Scientist: A phenylalanine near the C-terminus of our target, the flagellar assembly factor FliW from Planococcus, lies among aromatic rings of an 83-residue minibinder.

The target sequence is: MKIHTEQFGELELEANRLLTFERGIPGFEEETKFVLLPADPAGDSPFFFLQSTEHAAISFFMADPFVFLPDYEVKLDDALTGQLKLEDPADAIVLVTVTPNKQIGDATANLKAPVVINNKQQLGKQIVLNNPNYQVKHPLFQQAARQV

The starting binder is: SLKEFEFDLEAFERADKIVEEYDGDFSKMLEALPGIEPLFVKDLRNMLKSDNEHFRLIAQFMILASLYAYRNGMKSPFFRFKQ

Predicted starting complex, target first:
Amino acid sequence: MKIHTEQFGELELEANRLLTFERGIPGFEEETKFVLLPADPAGDSPFFFLQSTEHAAISFFMADPFVFLPDYEVKLDDALTGQLKLEDPADAIVLVTVTPNKQIGDATANLKAPVVINNKQQLGKQIVLNNPNYQVKHPLFQQAARQV
Amino acid sequence: SLKEFEFDLEAFERADKIVEEYDGDFSKMLEALPGIEPLFVKDLRNMLKSDNEHFRLIAQFMILASLYAYRNGMKSPFFRFKQ
């Protein structure tokens, strides 16, 4: 399939890369068709773009949260696994939106509302976690100790 | 061979000093990165000029993290440097 992106122009991708978000993403409920683009197509970068296939300007900057926060946890309850048709937890891809800042050390990640993708079934959903330690604007990088 | 990219806050505070070195000119910082494929350079320049501040900040993030990685013998989180 051919898609247009504002950032990378026209891309030609295999149809099995298409992801369906049946209810879209909160704030973008009409966007149901996405592809996941690695920031480094040839490598193993922890950064991705979740790109709308329908609107070139709609793209979410994403990261693998476990690279930056090894203790991050997402529990896959029966409701979610049913909605995503997850037969094996190892098929789940977990990503978080990243908000950059003029000072790179101030970049934040939405740890409260990860995106969970069943790549095998080509389904995705943004969920909201109940852990009070996970914030919408959580620092992406570890904080250095500070004297007060 | 290159070491993995380090993501601790103190490392990125030092990276922000690179912005001061270039007087905030991210186009010049991008020019200082060796061996990036020309199409990616063009894409990053277009993102730096985007009407959408979010895309401008993403490009700045990618350029700065990559230049910091290059200077410290690290793998870029965004690009492979050509040999």

How are its mutants judged?

Colleague: Each is compared with the working design, the best so far. The structures are predictions, and every verdict on binding is drawn from them without any measurement.

Scientist: Take F to V at position 12, in binder helix 1. The ring there touches that target phenylalanine, F141, along with I104 and G105.

Colleague: Predicted binding is about the same, so the starting design stays. Valine reaches only F141, which suggests the ring's other contacts bring little net benefit.

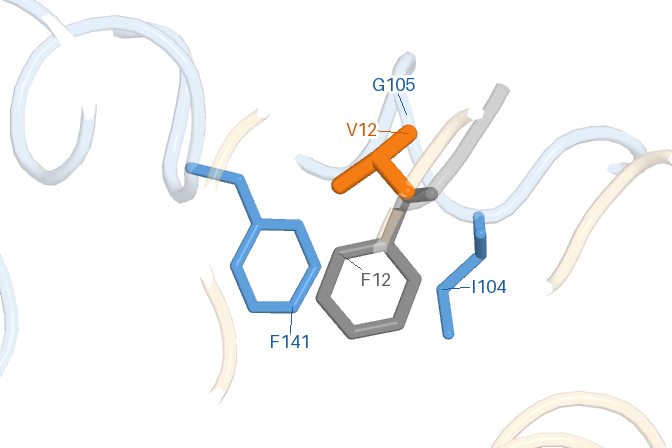
F to V at binder position 12, with the old side chain gray, the new one orange, and target I104, G105 and F141 blue. These views use one predicted model apiece and draw its polar contacts as dashes; the text goes by what most predictions agree on, which may be fewer bonds.

Scientist: What about P to T at position 77? This loop proline rests on target F47 and has a backbone hydrogen bond with S45.

Colleague: The mutant is level by the score and is set aside. Threonine has no steady contact, but the pose shifts and binder F5 meets target L69, Y134 and H138, perhaps compensating.

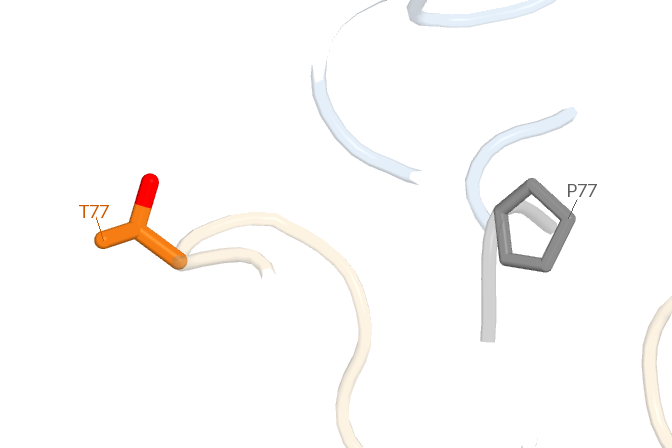
P to T at binder position 77, with the old binder overlaid on the new pose.

Scientist: And F to A at position 12, replacing that same ring against target I104, G105 and F141?

Colleague: Predicted affinity increases greatly, and this becomes the working design. Alanine touches both I104 and F141. Its methyl group may let the helix settle where a ring or branched valine cannot, though the contacts alone don't explain so large a gain.

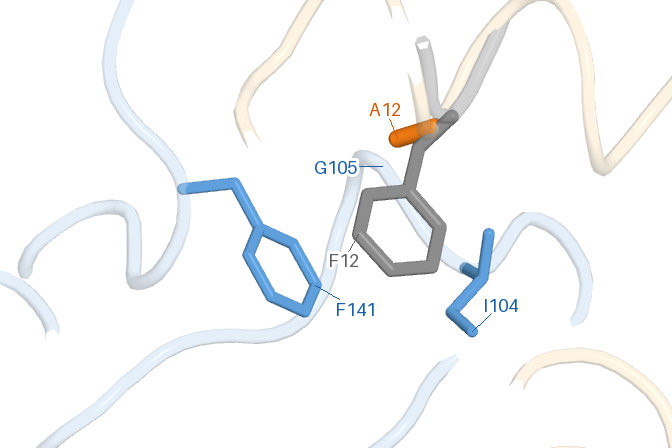
F to A at binder position 12, beside target I104, G105 and F141.

Scientist: In helix 4, binder A65 only grazes target I104. What does A to L at position 65 do?

Colleague: Predicted binding is stronger, and the substitution is kept. Leucine lies against target I104 and F141, probably filling hydrophobic space that alanine leaves empty.

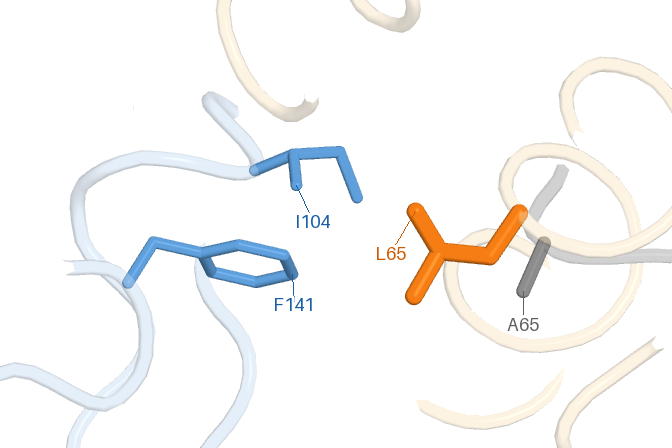
A to L at binder position 65, with target I104 and F141.

Scientist: How about R to K at position 80? The loop arginine forms salt bridges with target D40 and D44.

Colleague: Predicted affinity hardly moves, so arginine stays. Lysine trades the bridges for a backbone hydrogen bond with D40, suggesting that they are dispensable.

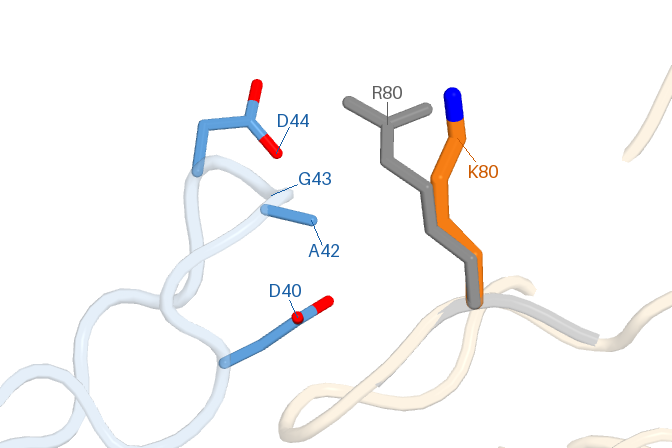
R to K at binder position 80, near target D40, A42, G43 and D44.

Scientist: Consider I to A at position 58, where helix 4 sits against target F49, F61 and P100.

Colleague: That mutant is expected to be a weaker binder. Alanine retains only target F61. Binder M62 picks up both target rings, but apparently cannot replace the isoleucine's packing.

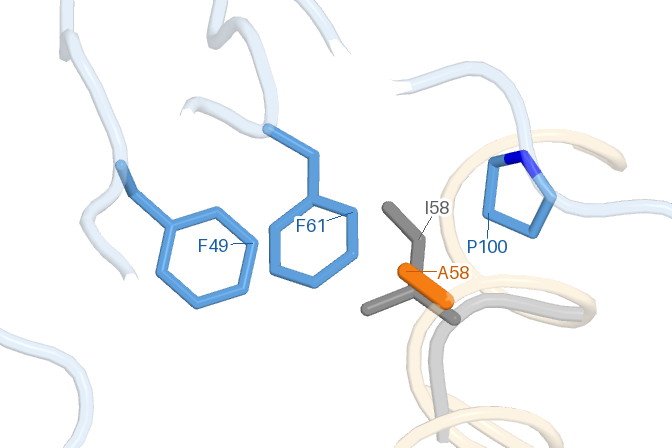
I to A at binder position 58, with target F49, F61 and P100.

Scientist: The binder's own F61 nestles among target F47, F61, P100, I104, A107, L140 and F141. What happens with F to Y at position 61?

Colleague: Predicted affinity decreases. Tyrosine hydrogen-bonds to the target backbone at N101, Q103 and I104, but loses L140 and the aromatic partners. Satisfying the hydroxyl seems to cost more in packing than it returns.

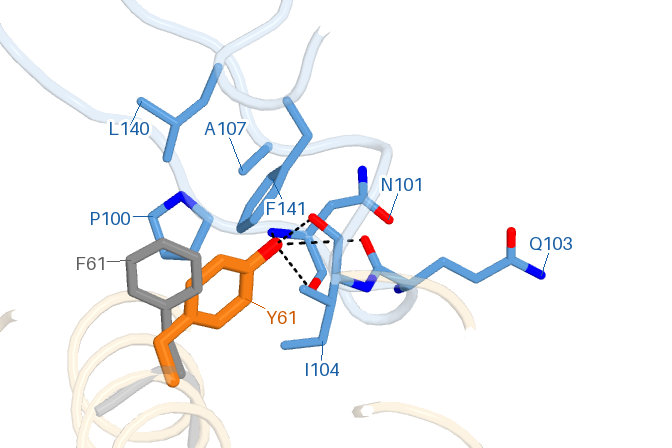
F to Y at binder position 61, among target P100, N101, Q103, I104, A107, L140 and F141.

Scientist: And F to I at position 40? That helix 3 ring now touches target A39.

Colleague: The mutant is superior by the score and becomes the working design. Isoleucine meets target D40, while binder N46 gains hydrogen bonds to the backbone of target E6 and Q7. The smaller, branched side chain may seat the helix better.

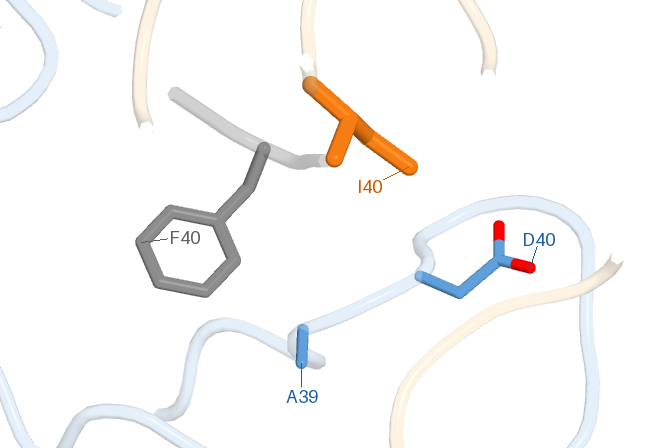
F to I at binder position 40, near target A39 and D40, with the old binder overlaid on the new pose.

Scientist: Binder D16 touches target Q103 and I104 and hydrogen-bonds to the latter's backbone. What of D to E at position 16?

Colleague: Predicted binding is essentially unchanged, and aspartate stays. Glutamate keeps the hydrogen bond and the I104 contact, so the extra length seems tolerated.

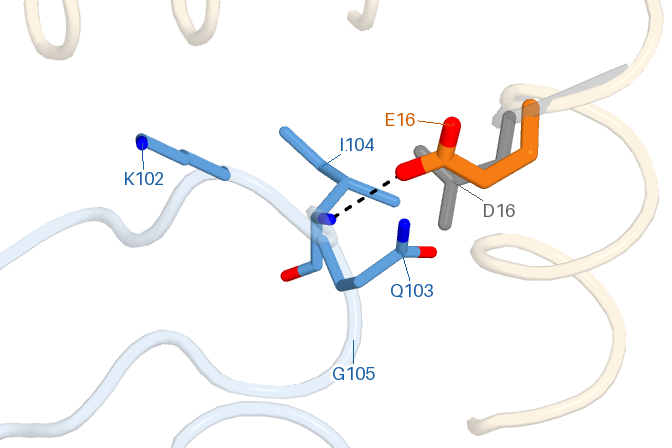
D to E at binder position 16, beside target K102, Q103, I104 and G105.

Scientist: Then D to Q at position 16, removing the charge beside target Q103 and I104?

Colleague: It roughly ties by the score, leaving the working design as it is. Glutamine hydrogen-bonds to the target backbone at K102 and I104. The I104 bond, common to all these variants, may matter more than charge.

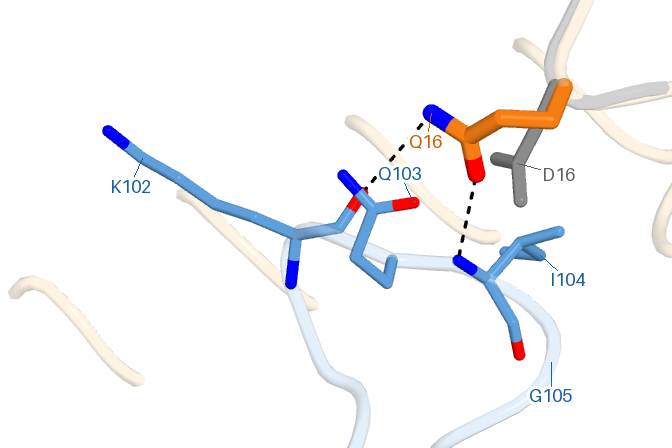
D to Q at binder position 16, beside target K102, Q103, I104 and G105.

Scientist: What follows from L to R at position 65, where leucine contacts target I104 and F141?

Colleague: Predicted binding is far weaker. No reliable pose emerges, so there are no new contacts to describe. A likely cause is the cost of burying a long, charged side chain against a hydrophobic surface.

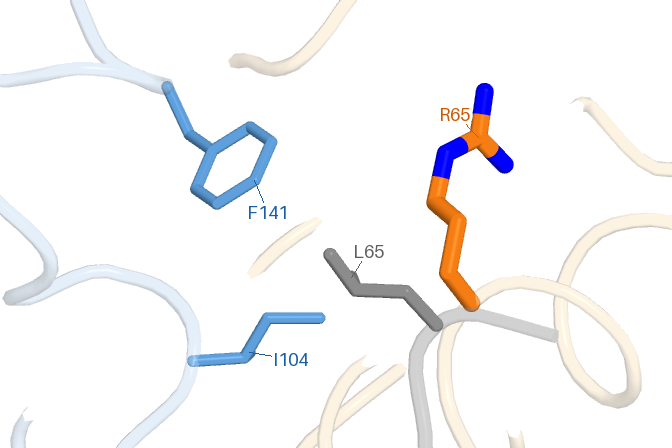
L to R at binder position 65, with target I104 and F141.

Scientist: Take F to N at position 55. This helix 4 ring leans on target Q7 and S59.

Colleague: The mutant is inferior by the score. Asparagine hydrogen-bonds to target E6 and Q7, but such bonds compete with water and probably cannot repay the loss of the ring's broad contact.

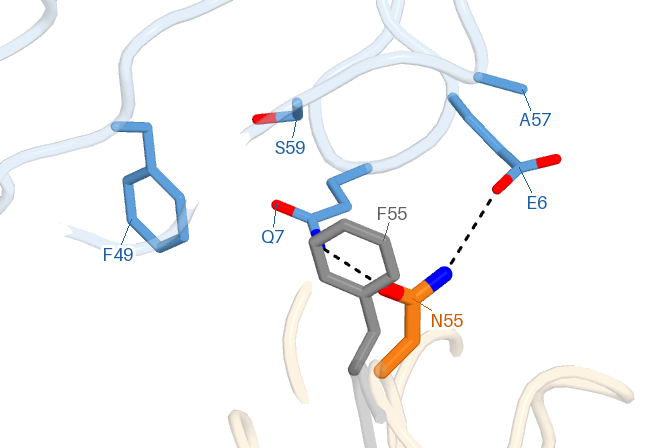
F to N at binder position 55, near target E6, Q7, F49, A57 and S59.

Scientist: How does I to L at position 40 fare? The isoleucine rests against target D40.

Colleague: Predicted affinity decreases. Leucine loses that contact and only brushes target A39. Since isoleucine also outranks phenylalanine, branching close to the backbone may be what suits this spot.

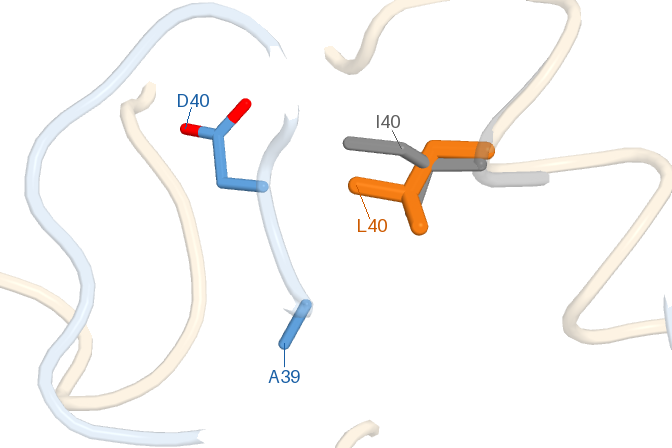
I to L at binder position 40, with target A39 and D40.

Scientist: Further along helix 3, aspartate lies against target F8. What about D to S at position 43?

Colleague: This is expected to be a much weaker binder. Serine still touches F8, so the local contact doesn't explain it. Binder F7 loses target F47, V67 and F68, hinting at a wider disturbance.

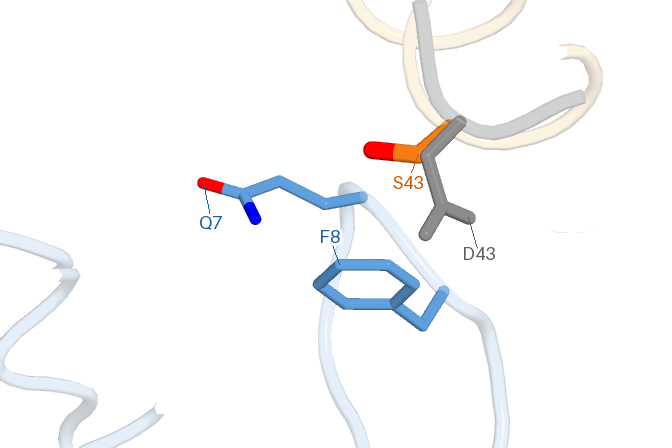
D to S at binder position 43, beside target Q7 and F8.

Scientist: And F to L at position 79, a loop residue whose ring touches target D40?

Colleague: Predicted affinity decreases sharply. Leucine finds no lasting contact, binder I40 loses target D40, and binder N46 loses its bonds to target E6 and Q7. The ring may help position both the loop and helix 3.

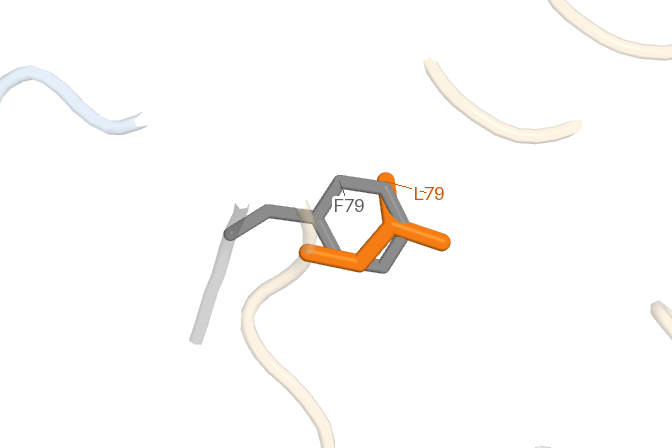
F to L at binder position 79, with the old binder overlaid on the new pose.

Scientist: Binder D8 just skims target F141 and Q142. What does D to T at position 8 do?

Colleague: Predicted binding holds about steady, and the substitution is not kept. Threonine touches target A144, probably too peripheral a contact to matter.

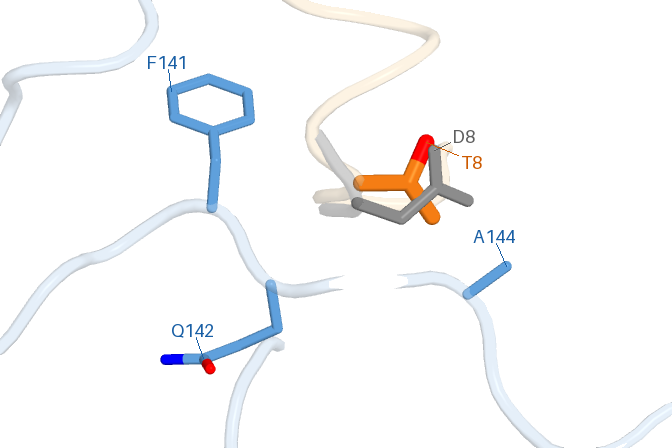
D to T at binder position 8, near target F141, Q142 and A144.

Scientist: What about L to Y at position 65, replacing the leucine against target I104 and F141?

Colleague: Predicted binding is weaker. Tyrosine keeps both partners, but binder I40, H54 and M62 lose target D40, T99 and F61, respectively. The larger ring may nudge the binder out of place.

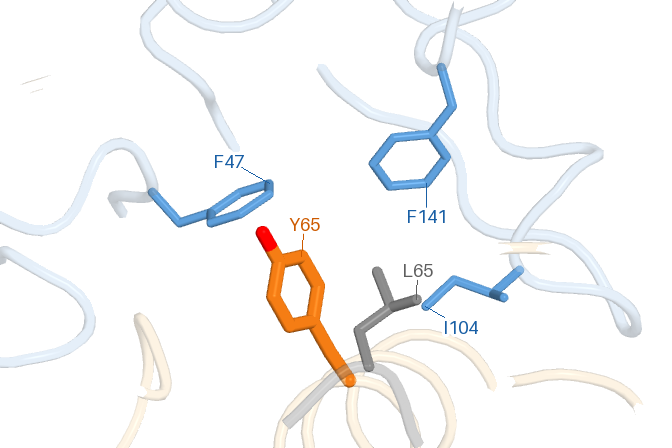
L to Y at binder position 65, with target F47, I104 and F141.

Scientist: And L to E at position 9? Leucine touches target F141 and Q142, with a hydrogen bond between its backbone and that of Q142.

Colleague: The two are comparable by the score, so leucine stays. Glutamate contacts target Q142 and Q143 and preserves the backbone bond, which may explain the tolerance.

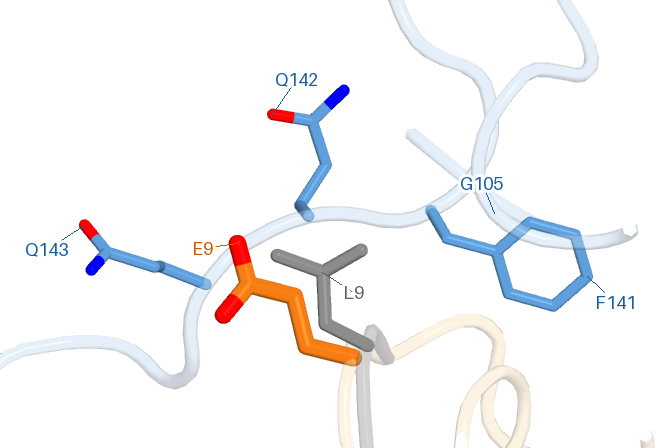
L to E at binder position 9, near target G105, F141, Q142 and Q143.

Scientist: Which design ranks highest overall?

Colleague: The one carrying F to A at position 12, A to L at position 65 and F to I at position 40. Its predicted binding is far stronger than the starting design's, and its interface is modelled with confidence.

Its sequence is: SLKEFEFDLEAAERADKIVEEYDGDFSKMLEALPGIEPLIVKDLRNMLKSDNEHFRLIAQFMILLSLYAYRNGMKSPFFRFKQ

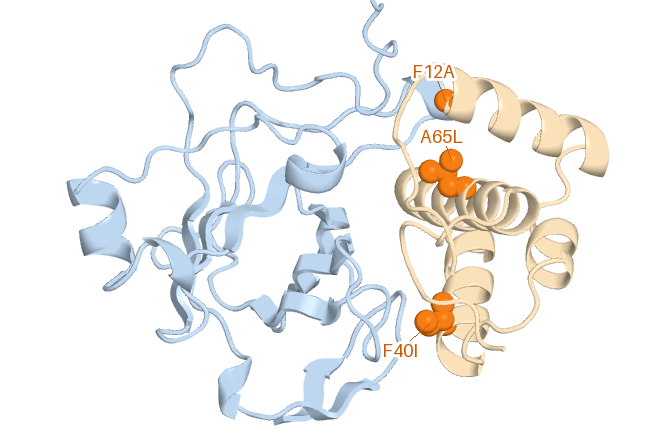
The final complex, with the target pale blue, the binder pale orange, and side chains that differ from the start as orange spheres.

Scientist: So what does this target want from a binder?

Colleague: The predictions favor a closely fitted hydrophobic core. Binder I58 covers target F49, F61 and P100, while binder F61 sits in the nonpolar patch that includes target I104 and F141. Against those two residues, alanine is preferred at binder position 12 and leucine at 65, so the best size depends on the position.

Around that core, they favor keeping the binder's isoleucine at 40, aspartate at 43 and phenylalanines at 55 and 79. Binder position 16 accepts aspartate, glutamate or glutamine, each hydrogen-bonding to the target backbone, and positions 8, 9, 77 and 80 tolerate the substitutions tried. Binder F7 and F78 also meet the target's aromatic surface, though neither is varied here.

The predictions argue against charge or a bulky ring at binder position 65, a hydroxyl on the ring at 61, leucine at 40 or 79, and trimming the side chains at 43, 55 or 58. Where a mutant trades ring packing for hydrogen bonds, as at 55 and 61, predicted affinity decreases.